# Mutants of a minibinder against a PTS EIIA type-2 domain

The target was the PTS EIIA type-2 domain of the multiphosphoryl transfer protein from Xanthomonas campestris pv. campestris.

Target sequence: APVTPDLVRLRATARDKDDAIAQAAQLLVAAGCVAPGYDASMRRREGLANTFLGHGLAIPHGVGEDRHLVRRDGIAVLQLPEGVEWNPGQTTRLVVGIAAQSDTHITLLRRLTRLIQDPAQLEALFTTDDPAVIVAALTGD

Starting binder sequence: SNGKMTPAETEAEIAKIFADFYPKFVKMLDKYEYLYKNATGKGSKADVRAAFEEDFEKLQMDLQQQVDAAQNN

Here is the predicted structure of the unmutated complex.
Amino acid sequence: APVTPDLVRLRATARDKDDAIAQAAQLLVAAGCVAPGYDASMRRREGLANTFLGHGLAIPHGVGEDRHLVRRDGIAVLQLPEGVEWNPGQTTRLVVGIAAQSDTHITLLRRLTRLIQDPAQLEALFTTDDPAVIVAALTGD
Amino acid sequence: SNGKMTPAETEAEIAKIFADFYPKFVKMLDKYEYLYKNATGKGSKADVRAAFEEDFEKLQMDLQQQVDAAQNN
Repeated sequence: APVTPDLVRLRATARDKDDAIAQAAQLLVAAGCVAPGYDASMRRREGLANTFLGHGLAIPHGVGEDRHLVRRDGIAVLQLPEGVEWNPGQTTRLVVGIAAQSDTHITLLRRLTRLIQDPAQLEALFTTDDPAVIVAALTGD
Repeated sequence: SNGKMTPAETEAEIAKIFADFYPKFVKMLDKYEYLYKNATGKGSKADVRAAFEEDFEKLQMDLQQQVDAAQNN
């Protein structure tokens, strides 16, 4: 599965957006999903068009030309109880970092649209102390 | 006035921008889920994936431009 408990970091803090992206990339590297240097690709992609989706969610991912850095599909999740500013006045509480070679990116985004339509479930993800809750929400039970 | 929106007006405009974005986002996902599911062979799936990433980037770029404009007046 593209998201596992070792890809979830609960109760994290980030100094800023770049730090949050770096932490998400570190999870992906540590799990063997991406080669070192994927953080730079994610930051470059963020600079083209930031990945904030509203509702406390951001989905940093690499540029297409760096697909060779993806070794296997992986979704890293950084839960930020105190949030991090993604854009002026726009706070991210859950960073969902994506490394994908298949339709994992598309499938994940579909699941995120469902969570956006269910504010209570989304709030549970922001506040849970159980990584299995996040894994189940992003993989469909 | 000097043409600036109040913070409350800016928040309302950004909320509207996101509300307009979500139907486009859902429509894009419908399109690419269908195309990816029905693509045959690895080359065809790779082409669909590349097209998805390009369209998603363009959609996010348009969203960013609208949010930036609202925050700058």

All structures and binding outcomes described here were computed rather than measured.

## 1. Y to H at position 32

Relative to the template (the best design so far, initially the starting binder), the mutant with Y to H at position 32 probably bound about the same. Both side chains, on the binder's first helix, only grazed target I106, suggesting that there was little to lose. The template kept Y32.

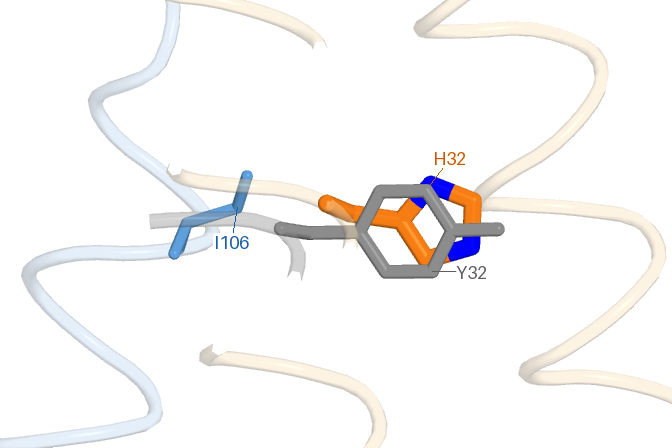
Y to H at position 32 beside target I106, with the old side chain gray, the new one orange and target residues blue. Dashes in these pictures mark polar contacts in a single prediction; some don't hold up in repeat predictions, and the text doesn't count them.

## 2. E to Y at position 53

For E to Y at position 53, the predicted outcome was a loss of affinity. On the binder's second helix, E53 had no stable target contact, whereas tyrosine rested against target H105. Binder R49 traded its hydrogen bonds to the backbone of target A100 and S102 for one to Q101, so the ring may have disturbed its neighbor. The mutation was dropped.

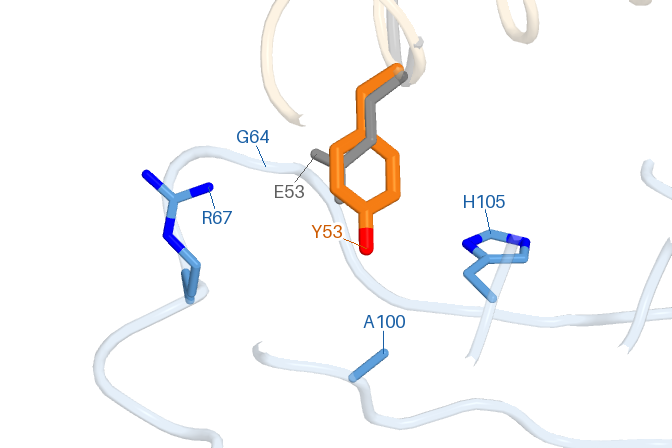
E to Y at position 53, with target G64, R67, A100 and H105.

## 3. Q to T at position 60

The binder with Q to T at position 60 was expected to bind less avidly than the template. Both residues hydrogen-bonded to target R45 from the second helix, but binder E57 lost its packing against that arginine. Short, beta-branched threonine may have fitted this helical site poorly. Q60 was retained.

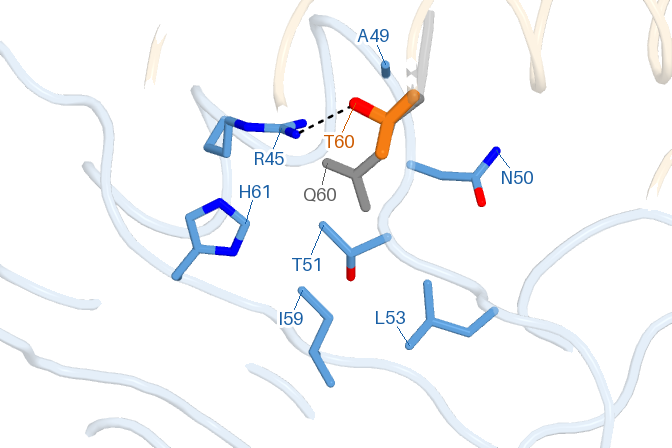
Q to T at position 60, with target residues including R45, A49 and N50.

## 4. E to P at position 33

Predicted affinity after E to P at position 33 stood far below that of the template. E33 had lain against target I106 and R110, forming a salt bridge with the latter, whereas the mutant could not be placed reliably on the target. Proline lacks a backbone amide hydrogen and probably disrupted the first helix. It was not kept.

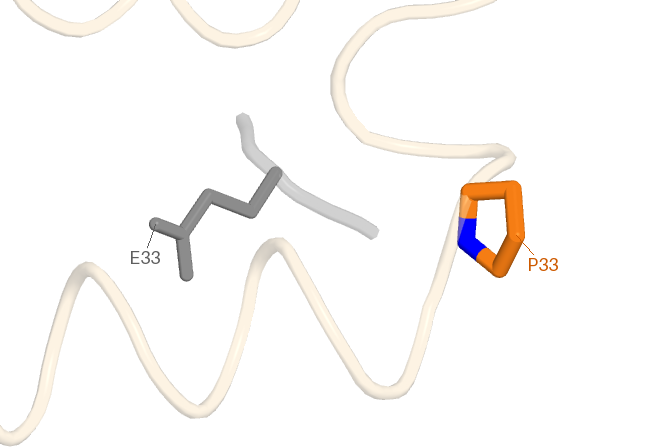
E to P at position 33, with the old binder laid onto the new pose.

## 5. Y to T at position 22

The mutant with Y to T at position 22 was predicted to bind worse. From the first helix, Y22 had hydrogen-bonded to target H55 and the L53 backbone while packing against H55 and I116. Threonine hardly reached the target, and binder F21 and F25 also lost packing, suggesting that this patch needed a larger residue. The template was unchanged.

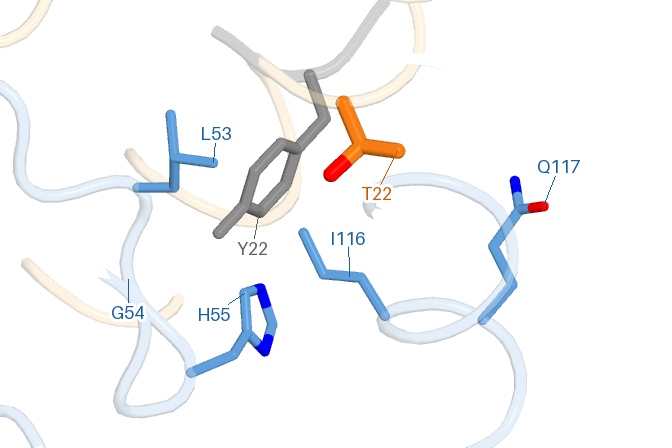
Y to T at position 22, with target L53, G54, H55, I116 and Q117.

## 6. R to L at position 49

In silico, affinity with R to L at position 49 improved slightly over the template. On the second helix, R49 had hydrogen-bonded to the backbone of target A100 and S102 but sat near the positive charge of target R67. Leucine simply packed against S102, and binder E53 and Q64 gained hydrogen bonds to target H61 and the N50 backbone, respectively. Relief of charge repulsion plausibly outweighed the lost bonds. This mutant became the template.

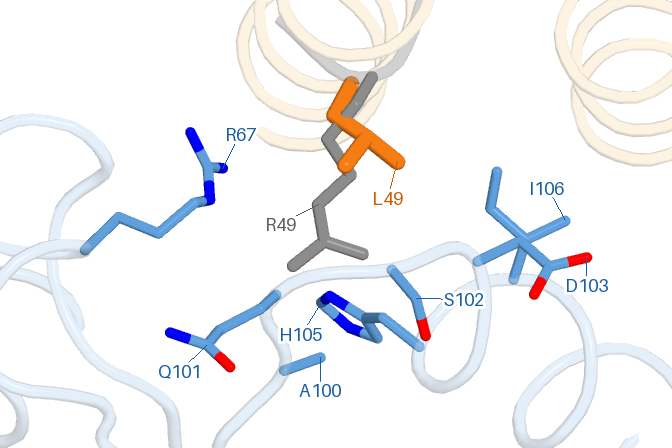
R to L at position 49, with target residues including R67, A100 and S102.

## 7. F to I at position 52

Relative to the new template, the mutant with F to I at position 52 probably bound about the same. Binder F52, on the second helix, had covered target H105, I106 and L109, while isoleucine met only I106. A smaller hydrophobic residue apparently sufficed, but it was not adopted.

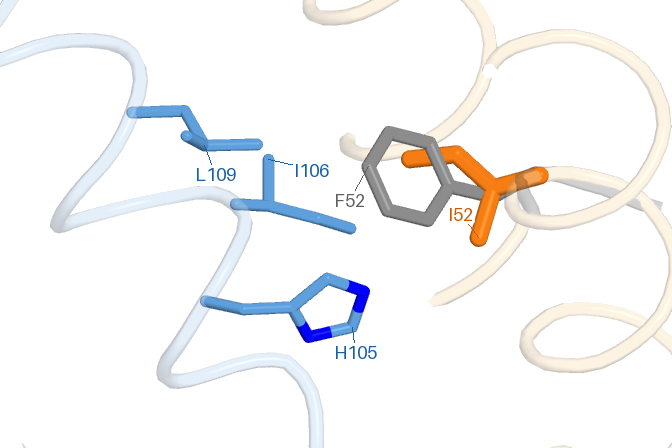
F to I at position 52, with target H105, I106 and L109.

## 8. Y to S at position 22

For Y to S at position 22, the prediction was a loss of affinity. Serine kept none of tyrosine's contacts, and binder F25 lost its packing against target L53, L109 and T113. As with threonine, a small polar residue seemed unable to support the surrounding hydrophobic patch. Y22 remained.

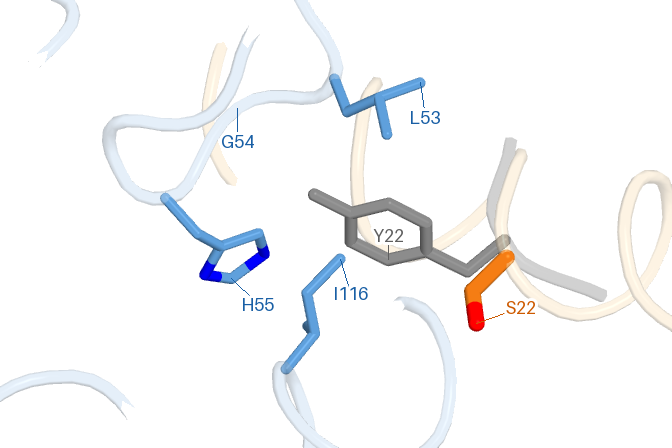
Y to S at position 22, with target L53, G54, H55 and I116.

## 9. Y to L at position 22

The binder with Y to L at position 22 was expected to bind about as avidly as the template. Leucine gave up tyrosine's hydrogen bonds and settled against target T113 and Q117 instead. Alongside threonine and serine, this suggested that hydrophobic bulk mattered more than a hydroxyl group. The template kept tyrosine.

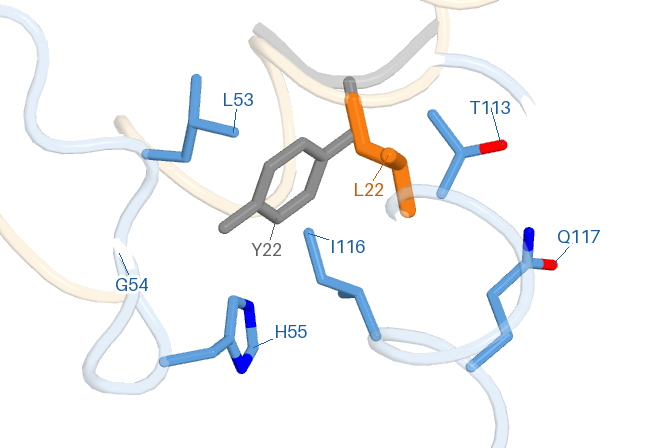
Y to L at position 22, with target residues including H55, T113 and Q117.

## 10. E to Q at position 33

Computed affinity after E to Q at position 33 stood slightly above that of the template. Glutamine lost the salt bridge to target R110 but stayed against I106 and hydrogen-bonded to D103 and T107. Binder V26 and L29 gained packing, although binder Y22 lost its bond to target H55. A neutral amide may have suited the acidic D103 better while, unlike proline, preserving the helix. The mutation was carried forward.

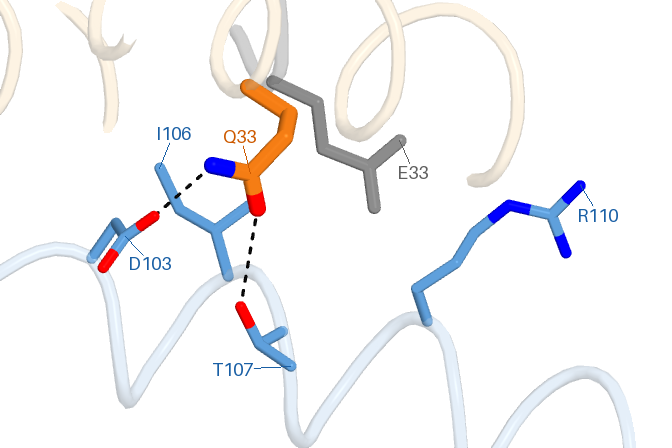
E to Q at position 33, with target D103, I106, T107 and R110.

## 11. F to E at position 56

The mutant with F to E at position 56 was predicted to bind better. From the second helix, F56 had contacted target I59, H61, H105 and L109, whereas glutamate hydrogen-bonded to H105. Binder E53 also exchanged its bond to target H61 for a salt bridge with R67. Despite its packing, the ring may have been too bulky for this partly polar site. E56 joined L49 and Q33 in the template.

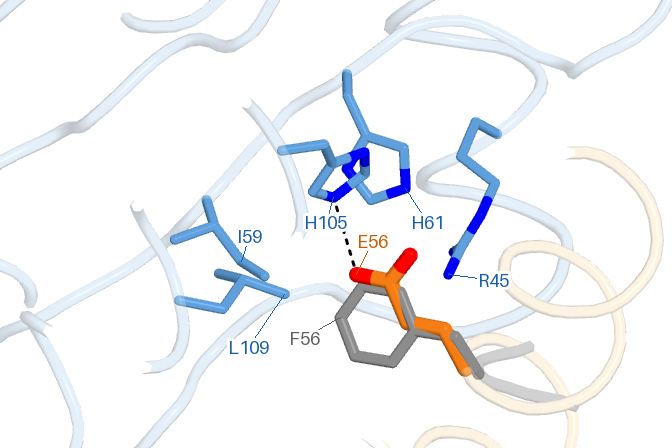
F to E at position 56, with target R45, I59, H61, H105 and L109.

## 12. Q to L at position 60

In silico, affinity with Q to L at position 60 was on par with the template. Leucine lost the hydrogen bond to target R45 and only skimmed the surface, but binder E56 gained contacts, including a possibly compensating salt bridge to R45. Leucine also favors helices more than threonine does, which might explain their different outcomes. Q60 stayed.

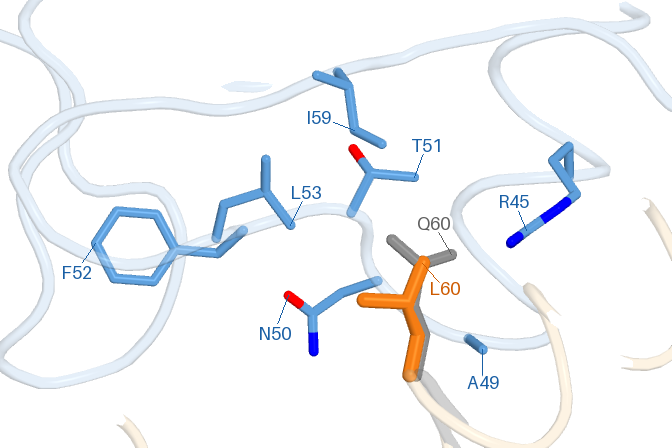
Q to L at position 60, with target residues including R45, A49 and L53.

## 13. E to A at position 56

Relative to the template, the mutant with E to A at position 56 probably bound about the same. Alanine lost the bond to target H105 and made no lasting contact, while binder F52 regained packing against target L109. The earlier gain therefore seemed to owe more to removing phenylalanine than to adding glutamate. E56 was retained.

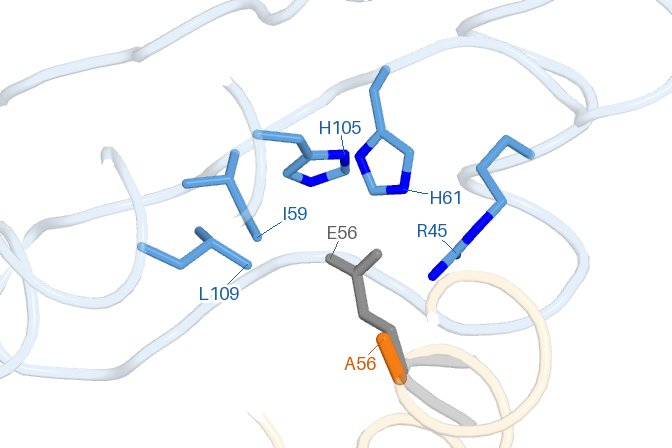
E to A at position 56, with target R45, I59, H61, H105 and L109.

## 14. Q to Y at position 71

For Q to Y at position 71, the predicted outcome was essentially unchanged affinity. Near the end of the second helix, both residues hydrogen-bonded to the backbone of target P88. Tyrosine added packing against that proline, apparently to little effect at this peripheral site, and was not adopted.

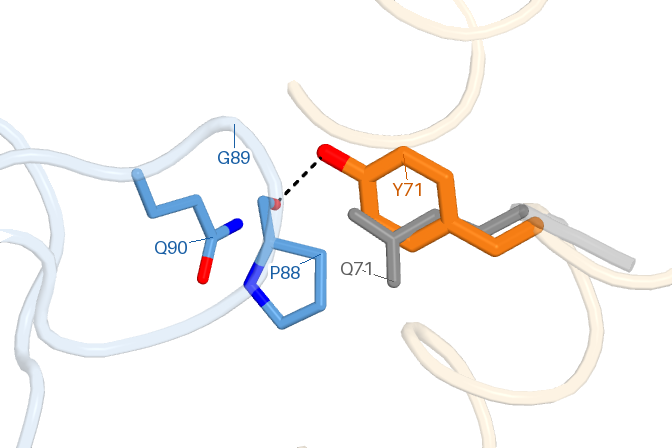
Q to Y at position 71, with target P88, G89 and Q90.

## 15. E to Y at position 53

The binder with E to Y at position 53 was expected to bind about as avidly as the current template. Tyrosine replaced the salt bridge to target R67 with packing against H61, G64, R67 and H105 and a hydrogen bond to H105. The ring had fared worse in mutant 2 and perhaps fitted more easily without binder R49 and F56, although no mutant isolated either effect. The template kept E53.

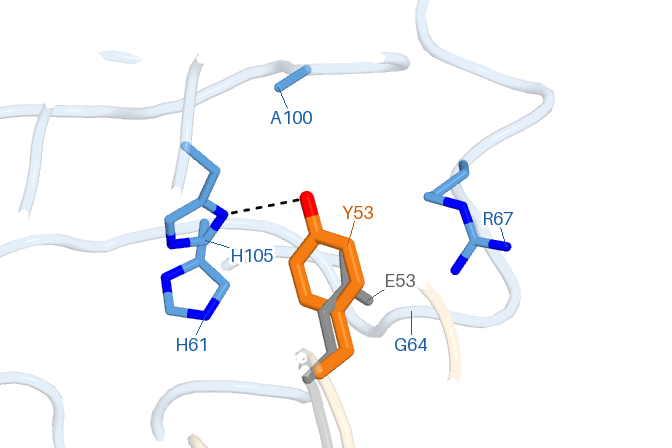
E to Y at position 53, with target H61, G64, R67, A100 and H105.

## Final design and target preferences

The best design combined R to L at position 49, E to Q at position 33 and F to E at position 56. It was predicted to bind far better than the starting binder, with a confidently modelled interface.

Final sequence: SNGKMTPAETEAEIAKIFADFYPKFVKMLDKYQYLYKNATGKGSKADVLAAFEEDEEKLQMDLQQQVDAAQNN

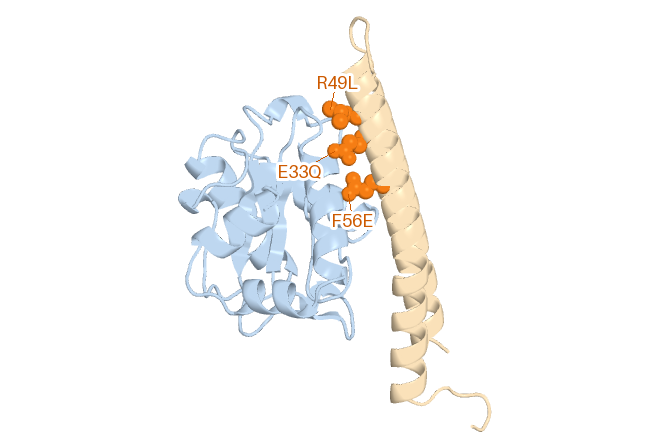
The final complex, with the target pale blue, the binder pale orange and side chains that differ from the start as orange spheres.

The predictions favored a largely hydrophobic first helix, with binder F18, Y22, F25, V26 and L29 covering the target loop around L53 and the helix from I106 to I116, and binder D30 pairing with target R110. Of these positions only 22 was varied, and it preferred a large residue, tyrosine or leucine, over serine or threonine. Position 33 slightly favored glutamine, which in the final model retained its packing against target I106 but not its hydrogen bonds.

On the second helix, the predictions favored uncharged leucine at position 49, near target R67, and glutamate or alanine at 56. Position 52 accepted either hydrophobic residue examined, 60 accepted glutamine or leucine, 71 accepted glutamine or tyrosine, and 53 tolerated tyrosine only in the later template. The predictions argued against proline at 33, small polar residues at 22, phenylalanine at 56, threonine at 60 and, more mildly, arginine at 49. Added contacts alone were a poor guide to predicted affinity.